A binder for this site on a Cupriavidus sensor histidine kinase had to meet several chemical demands at once. Nonpolar side chains from neighboring strands and helices offered a surface to bury, while charged residues and backbone groups around them needed either polar partners or access to water.

Target sequence: MVVIFDCRVREDEVPDGLKADMYRVAQEAMNNVVKHAVATEIRVTLQRNANDILLTIQDNGIGFEQLPLSADDASFSGLGLIGMQERVESNGGSFSLQSSQRSGTLVSATWRI

Starting binder: SRFLKINEKLEEAEKLKGKDKEKKLKEIEKDLLDLAEKLIKKNKDNPEIKKSIEDKVKAYKGSKKEKYFSIAEQRKFRFELFLEYLKSN

In silico complex, binder last:
């Protein structure tokens, strides 16, 4: 499996207060790809603009069925998505997930900085 | 930024062929191991993170199949080091 990390920020531009939450989102998204996606490629992008820092994790795997069945769906909690969303939103950020069958999965997390 | 400079070299290596590519990949390997060493020193007072980085270095070196690491292998290791950086204070 190929990992592409497109980091467009200096290390010192990642606020110390966001490092732990950013680490856990990246780790959980990677774990989901390893466990579930049957992917050949993961693309991780980190970029910063004036007011936000954006982390995305995208794979080219099998994805999962269309959401929105329910926010409390077992697949949603079983992939650690609630925990990722709560971490991002507890720091004033935004979390989104896009996935469809055969299109892979895109996890997006934005924090205000 | 060491992570940014290494990424630029990886992009350059993708465009190279033959011995020029091999030379660039060996240079990147050295840069990545130097970066890992700096992260280990930065975390000398954090044994858990220090050991995590050392284990990743050992796994990376043990996975070497050729005289040099491929672009894919080096991109993966670079990302693993970035995750260790995020854990660092």
């Amino acid at each position: 499996m190929v990992v592409i990390f497109d980091c467009r920020v200096r290390e010192d531009e990642v606020p110390d207060g966001l490092k732990a939450d950013m680490y856990r989102v990246a780790q959980e998204a990677m774990n989901n790809v390893v466990k579930h996606a049957v992917a050949t490629e993961i693309r991780v992008t980190l970029q910063r603009n004036a007011n936000d820092i954006l982390l995305t994790i995208q794979d080219n795997g099998i994805g999962f069925e269309q959401l929105p069945l329910s926010a409390d769906d077992a697949s949603f909690s079983g992939l650690g998505l609630i925990g990722m969303q709560e971490r991002v939103e507890s720091n004033g950020g935004s979390f989104s997930l896009q996935s469809s069958q055969r299109s892979g999965t895109l996890v997006s997390a934005t924090w205000r900085i | 930024s060491r992570f940014l400079k290494i990424n630029e070299k990886l992009e350059e290596a993708e465009k190279l062929k033959g011995k020029d590519k091999e030379k660039k990949l060996k240079e990147i390997e050295k840069d990545l191991l130097d970066l890992a060493e700096k992260l280990i020193k930065k975390n000398k007072d954090n044994p858990e993170i220090k050991k995590s980085i050392e284990d990743k270095v050992k796994a990376y070196k043990g996975s070497k199949k050729e005289k040099y690491f491929s672009i894919a292998e080096q991109r993966k290791f670079r990302f693993e080091l970035f995750l260790e950086y995020l854990k660092s204070n």

The structures and binding effects described here came from a prediction model, so they are plausible estimates rather than measurements.

The 89-residue binder laid its fourth helix across the site. Its Phe79 and Phe82 covered the target's strands around Phe5, and its Leu83, Leu86 and Lys87 met the target's helical Tyr23. Its N-terminus lay along the target's Arg8 to Glu11. Every replacement was made in the binder, and each mutant was compared with the template, the best design up to that point.

## Mutant 1: positions 75 and 87

The first mutant changed arginine 75 to valine and lysine 87 to isoleucine, both in helix 4. Arg75 had grazed the target's Val3 and Ile4, and Lys87 had rested on its Tyr23. The predicted effect was strongly negative, and no reliable pose emerged. Both new residues branch at the beta carbon, which helices tolerate poorly, but their effects could not be separated.

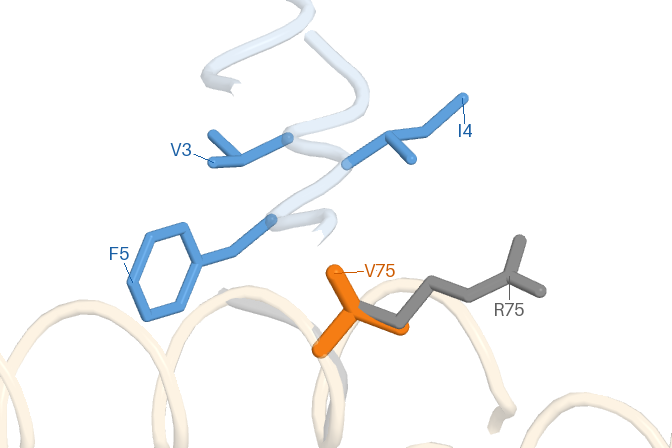
Arginine 75 to valine, overlaid on the template's pose near target Val3, Ile4 and Phe5, with the old side chain gray, the new one orange and target residues blue. These views use one predicted model apiece and draw its polar contacts as dashes; a bond that most other predictions lack is treated as absent in the text.

## Mutant 2: position 82

Next came phenylalanine 82 to methionine, in helix 4, where the ring had packed against the target's Phe5 and Leu46. This mutant was expected to be a weaker binder, and its placement was uncertain. Methionine is also nonpolar, so the loss suggested a need for a broad, rigid ring.

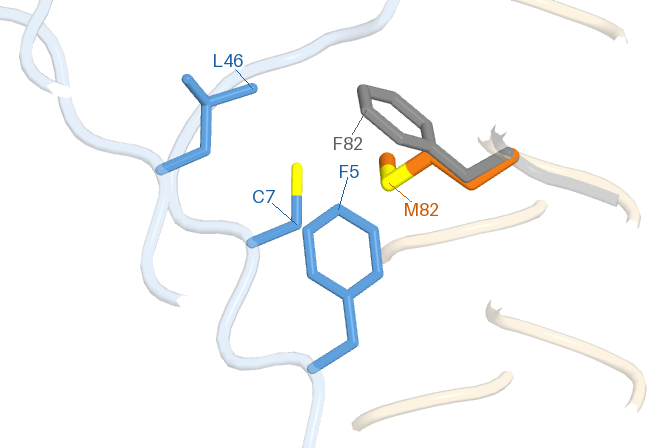
Phenylalanine 82 to methionine, overlaid on the template's pose near target Phe5, Cys7 and Leu46.

## Mutant 3: position 7

The replacement of asparagine 7 to methionine altered a helix 1 residue that had only brushed the target's Phe5. The modelled interaction got weaker. No dependable pose was found, and the faint original contact did not explain the loss.

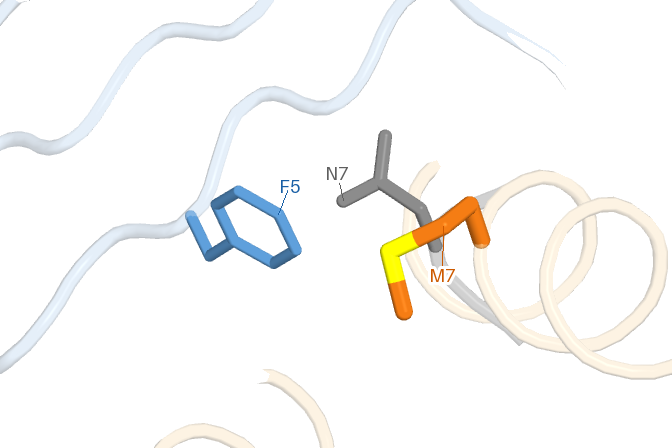
Asparagine 7 to methionine, overlaid on the template's pose near target Phe5.

## Mutant 4: position 85

This mutant changed tyrosine 85 to tryptophan, late in helix 4. The tyrosine had packed against the target's Glu11 and Lys19, hydrogen bonding to the backbone of the former and to the latter. The mutant was predicted to bind much more tightly and became the template.

Trp85 still lay against both residues and also reached the target's Val14. Binder residues 85 and 88 now made backbone hydrogen bonds to Lys19, although the binder's Phe3 lost its bond to target Glu11. The larger ring probably covered more nonpolar surface, including the carbon stems of the charged side chains.

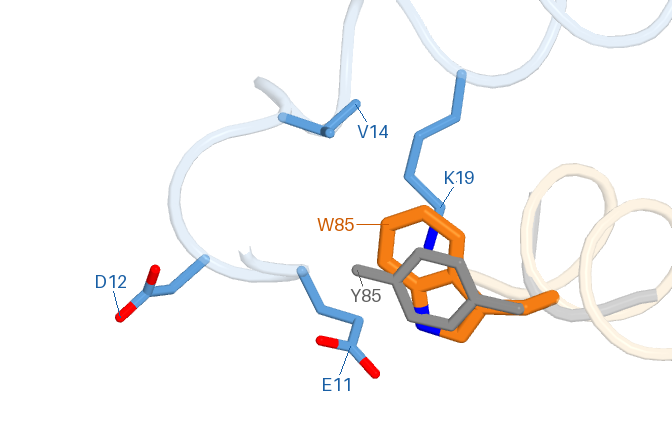
Tyrosine 85 to tryptophan beside target Glu11, Asp12, Val14 and Lys19.

## Mutant 5: position 37

In helix 2, the change was glutamate 37 to aspartate, at a position with no persistent target contact. Predicted binding was essentially unchanged, and the template stayed. Aspartate kept the charge and likewise remained clear of the target.

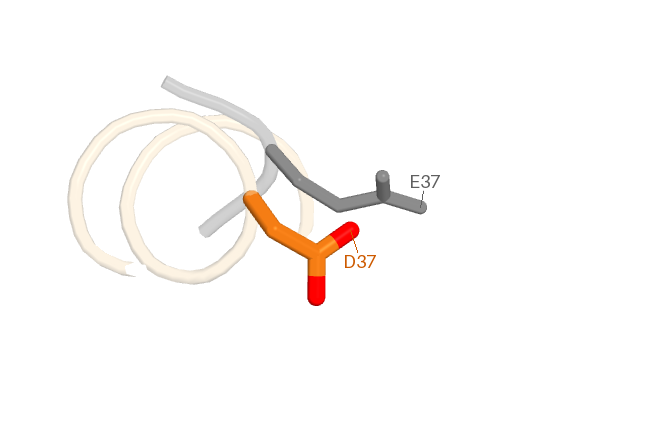
Glutamate 37 to aspartate, with no target residue near enough to draw.

## Mutant 6: positions 7 and 79

Here asparagine 7 to leucine accompanied phenylalanine 79 to histidine. Asn7 had skimmed the target's Phe5, whereas Phe79 had sat among its Val3, Phe5, Met30 and Val44. A far weaker binder was expected, and the model could not place it with confidence. Burying polar histidine among these hydrocarbon-rich residues was a plausible cost, though Leu7 may have contributed.

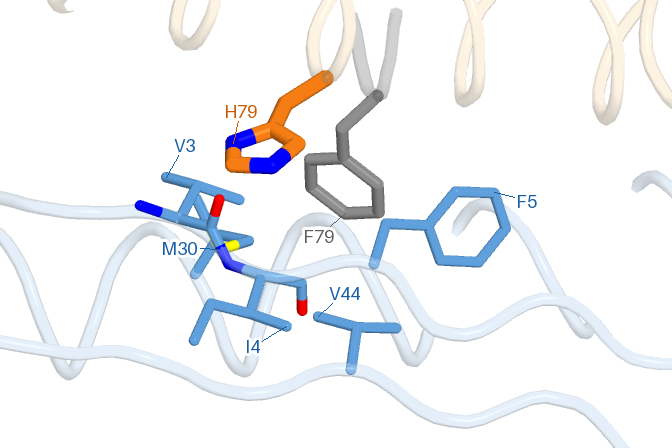
Phenylalanine 79 to histidine, overlaid on the template's pose near target Val3, Ile4, Phe5, Met30 and Val44.

## Mutant 7: positions 8 and 85

This mutant combined glutamate 8 to lysine with tryptophan 85 to tyrosine. Glu8, in helix 1, had no lasting target contact, while Trp85 had covered the target's Glu11, Val14 and Lys19. The modelled interaction got much weaker.

Tyr85 regained its hydrogen bond to the target's Glu11 backbone but missed Val14, and the backbone bonds from binder residues 85 and 88 to Lys19 disappeared. Lys8 made no steady contact. This mirrored mutant 4, pointing to the loss of tryptophan as the main cause.

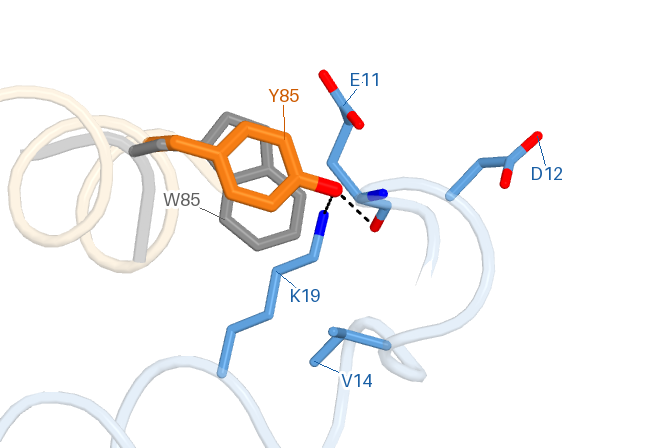
Tryptophan 85 to tyrosine beside target Glu11, Asp12, Val14 and Lys19.

## Mutant 8: positions 75 and 88

The replacements were arginine 75 to isoleucine and serine 88 to tyrosine. Arg75 had lightly touched the target's Val3, and Ser88, in the terminal loop, had made a backbone hydrogen bond to its Lys19. The predicted effect was sharply negative, leaving no trustworthy pose. Beta branching at 75 was again suspect, but the bulky tyrosine could also have disturbed the binder's tail.

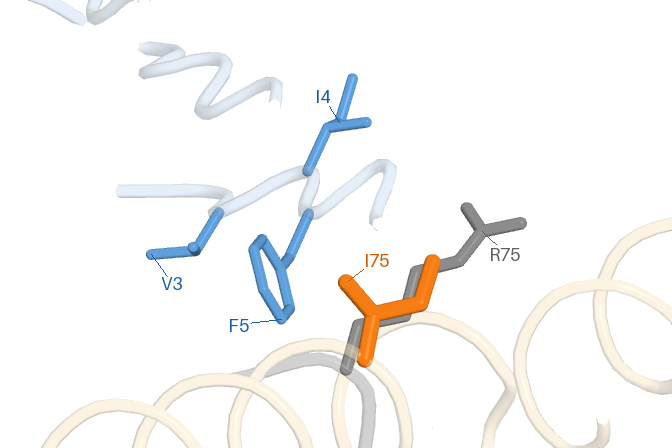
Arginine 75 to isoleucine near target Val3, Ile4 and Phe5.

## Mutant 9: positions 76 and 78

Helix 4 received lysine 76 to arginine and arginine 78 to methionine. Lys76 had just reached the target's Val3, and Arg78 had packed on its Phe5 while hydrogen bonding to that residue's backbone. This mutant was expected to be a much stronger binder, and it took over as the template.

Arg76 packed on Val3 and hydrogen bonded to the backbone of the target's Met1. Met78 kept only the packing on Phe5. Farther away, the binder's Arg2 and Phe3 gained backbone bonds to target Glu11, and Phe3 met target Cys7. Arginine's reach and methionine's easier burial may both have helped, but neither was tested alone.

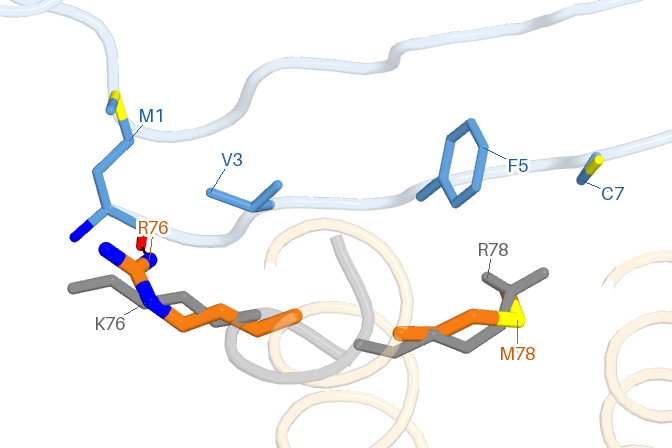
Lysine 76 to arginine and arginine 78 to methionine beside target Met1, Val3, Phe5 and Cys7.

## Mutant 10: positions 52 and 73

Serine 52 to alanine, in helix 3, was paired with glutamate 73 to glutamine, in helix 4. Neither original residue had steadily touched the target. The predicted effect was neutral, so the template was retained. The new side chains also stayed off the interface, which presumably explained the indifference.

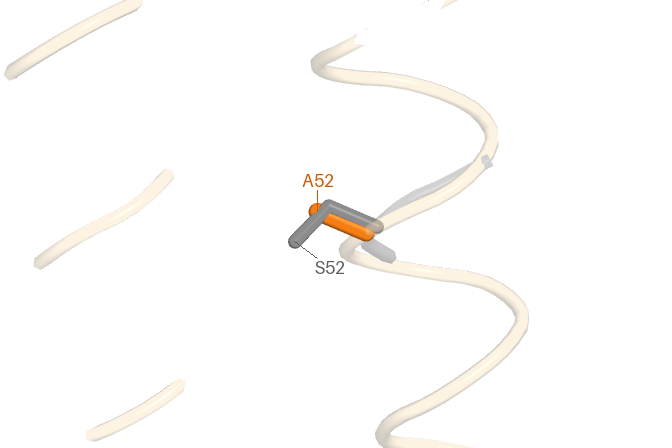
Serine 52 to alanine, with no target residue within drawing range.

## Mutant 11: positions 79 and 86

This mutant carried phenylalanine 79 to isoleucine and leucine 86 to alanine. Phe79 had contacted the target's Val3, Phe5, Met30 and Val44, and Leu86 its Lys19, Met22 and Tyr23. It was predicted to bind far more weakly.

Ile79 kept the same neighbors, but Ala86 reached only Tyr23, and the binder's Phe82 picked up Met22. Both replacements removed nonpolar volume, so looser packing was the likely cause. Touching the same residues need not mean filling the same space.

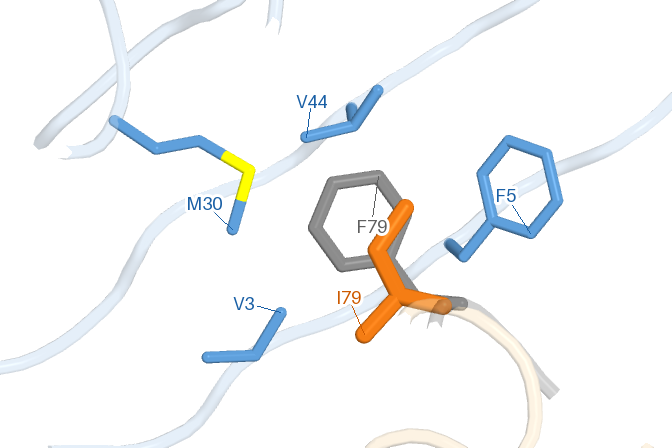
Phenylalanine 79 to isoleucine among target Val3, Phe5, Met30 and Val44.

## Mutant 12: positions 83 and 87

Leucine 83 to asparagine and lysine 87 to arginine altered residues a helical turn apart, both resting on the target's Tyr23. The modelled interaction held about level, and the template remained. Both new residues still lay against Tyr23, suggesting that this patch was exposed enough to accept polar groups.

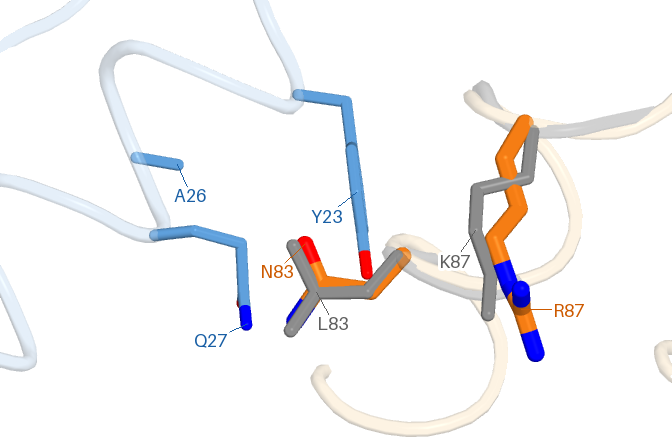
Leucine 83 to asparagine and lysine 87 to arginine near target Tyr23, Ala26 and Gln27.

## Mutant 13: positions 3 and 86

Here phenylalanine 3 to tyrosine joined leucine 86 to alanine. Phe3, in helix 1, had packed on the target's Cys7 and Glu11, with a backbone bond to the latter. Leu86 had spanned its Lys19, Met22 and Tyr23. The predicted effect was negative.

Tyr3 kept the packing but lost the bond. Ala86 again touched only Tyr23, with the binder's Phe82 meeting Met22. The repetition implicated the shortened side chain at 86, without isolating it.

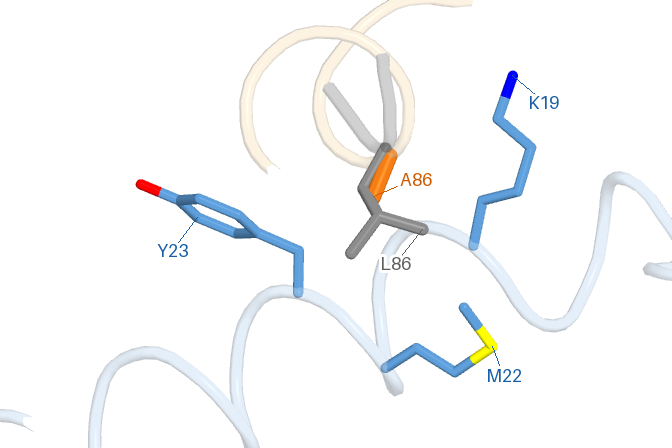
Leucine 86 to alanine beside target Lys19, Met22 and Tyr23.

## Mutant 14: positions 7 and 75

The changes were asparagine 7 to glutamate and arginine 75 to threonine. In the current template, Asn7 had packed on the target's Asp6 and Cys7, hydrogen bonding to Asp6 and the Cys7 backbone. Arg75 had packed on its Ile4 and bonded to its Phe5 backbone. A much weaker binder was expected.

Glu7 put a negative charge near Asp6, and Thr75 touched Ile4 and Phe5 without a hydrogen bond. The binder also lost its Phe3 contact with target Cys7 and its Arg76 bond to target Met1. Charge repulsion and poorer pairing with the strand probably shared the blame.

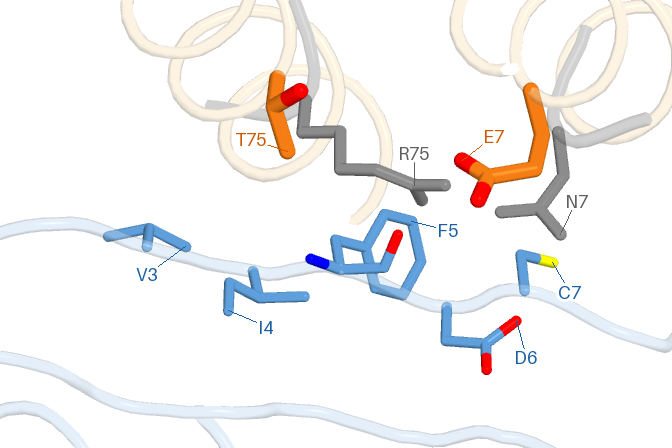
Asparagine 7 to glutamate and arginine 75 to threonine along target Val3 to Cys7.

## Mutant 15: positions 4 and 87

Leucine 4 to isoleucine, in helix 1, came with lysine 87 to glutamine. Leu4 had lain on the target's Arg8 and Val9, and Lys87 on its Tyr23. The mutant was predicted to bind more weakly. Both residues kept their partners and Ile4 added target Arg10, but the binder's Asn7 stopped packing on target Cys7. These small shifts gave no clear explanation.

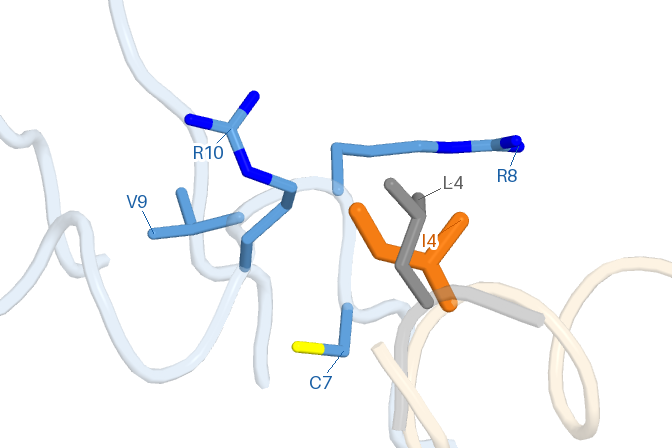
Leucine 4 to isoleucine beside target Cys7, Arg8, Val9 and Arg10.

## Mutant 16: positions 1 and 7

This mutant combined serine 1 to isoleucine with asparagine 7 to histidine. The terminal Ser1 had touched the target's Arg10 and hydrogen bonded to its Glu11, while Asn7 had bonded to its Asp6 and Cys7. The modelled interaction weakened.

Ile1 still touched Arg10 but bonded to Glu11 through its backbone, and His7 merely packed on Asp6. The binder's Arg76 no longer packed on target Val3. Poorer polar pairing may have outweighed the relief of a repulsion between binder Glu11 and target Asp6.

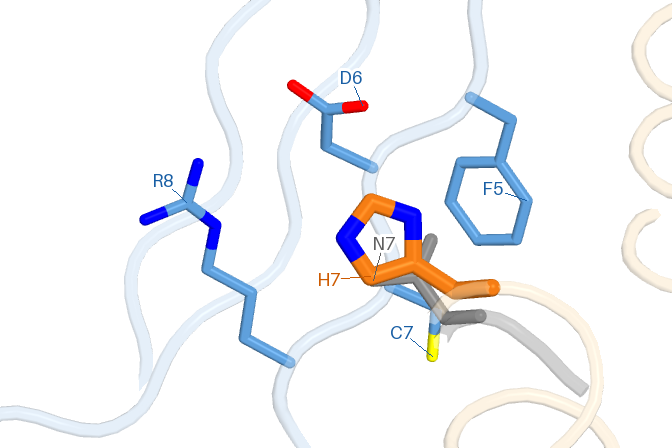
Asparagine 7 to histidine near target Phe5, Asp6, Cys7 and Arg8.

## Mutant 17: positions 7 and 75

Next were asparagine 7 to alanine and arginine 75 to histidine. Asn7 had bonded to the target's Asp6 and Cys7, and Arg75 had packed on its Ile4 while bonding to its Phe5 backbone. Predicted binding barely moved, and the template was kept.

Ala7 only packed on Cys7, whereas His75 touched Ile4 and Phe5 and preserved the bond to the strand. The Asn7 bonds thus seemed dispensable in this pairing, so the earlier losses may have reflected bulk, charge or the accompanying replacements.

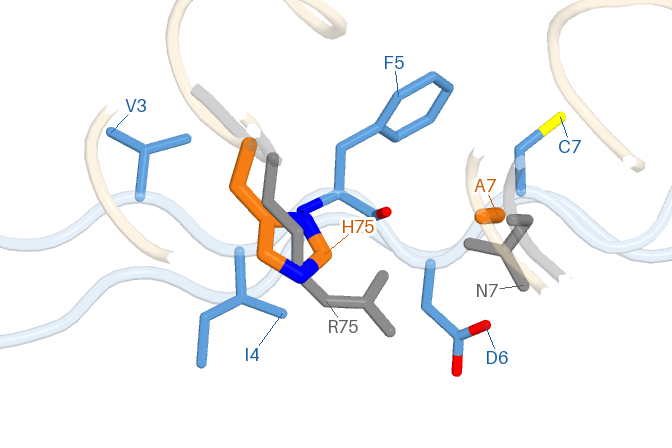
Asparagine 7 to alanine and arginine 75 to histidine along target Val3 to Cys7.

## Mutant 18: positions 1 and 4

Serine 1 to threonine was combined with leucine 4 to arginine. Ser1 had contacted the target's Arg10 and Glu11, and Leu4 its Arg8 and Val9. The predicted effect was negative. Thr1 stayed on Arg10 and bonded to Glu11 through its backbone, while Arg4 packed along Arg8 to Arg10, bringing like charge near Arg10. That repulsion was a likely cost, though Thr1 could not be excluded.

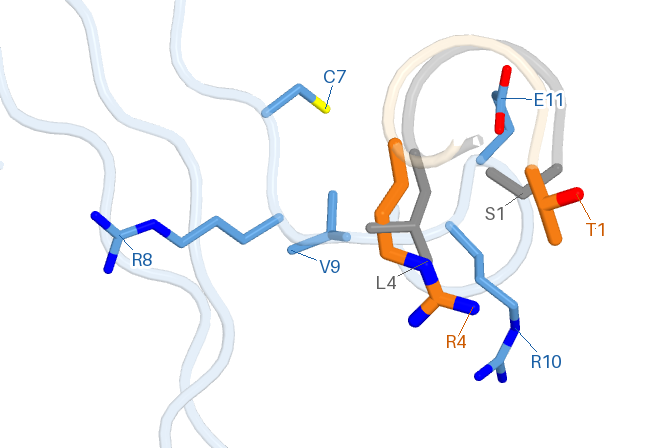
Serine 1 to threonine and leucine 4 to arginine along target Cys7 to Glu11.

## What the predictions favored

The best design was mutant 9, which carried tyrosine 85 to tryptophan, lysine 76 to arginine and arginine 78 to methionine. It had a confidently modelled interface and was predicted to bind much more tightly than the starting binder.

Final binder: SRFLKINEKLEEAEKLKGKDKEKKLKEIEKDLLDLAEKLIKKNKDNPEIKKSIEDKVKAYKGSKKEKYFSIAEQRRFMFELFLEWLKSN

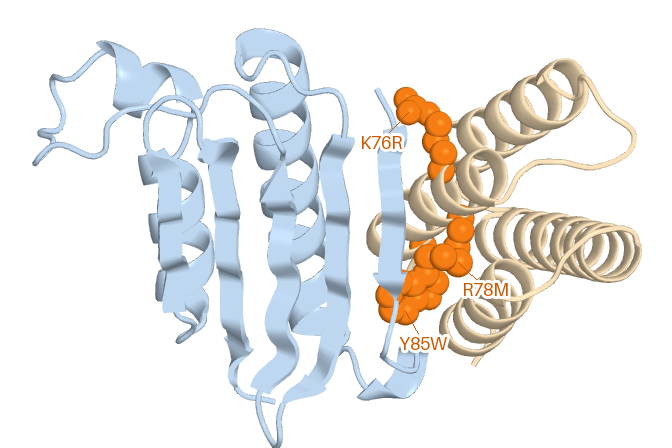
The final complex, with the target pale blue, the binder pale orange and side chains differing from the start as orange spheres.

The predictions favored large nonpolar side chains on the binder's helix 4: phenylalanines at 79 and 82 around the target's Phe5, tryptophan at 85 reaching its Val14, and leucine at 86 against its Met22 and Tyr23. Single replacements supported the choices at 82 and 85, while those at 79 and 86 rested on paired changes.

Along the target's first strand, the predictions favored Arg76 and Met78 together, with a backbone-bonding arginine or histidine at binder position 75. At the binder's N-terminus, they favored Ser1, Phe3, Leu4 and a small neutral residue at 7. Binder positions 83 and 87 accepted asparagine and arginine together.

The features to avoid, as far as these often paired predictions showed, were smaller or polar residues in the nonpolar center, beta branching at binder position 75, negative charge facing the target's Asp6, and positive charge facing its Arg10.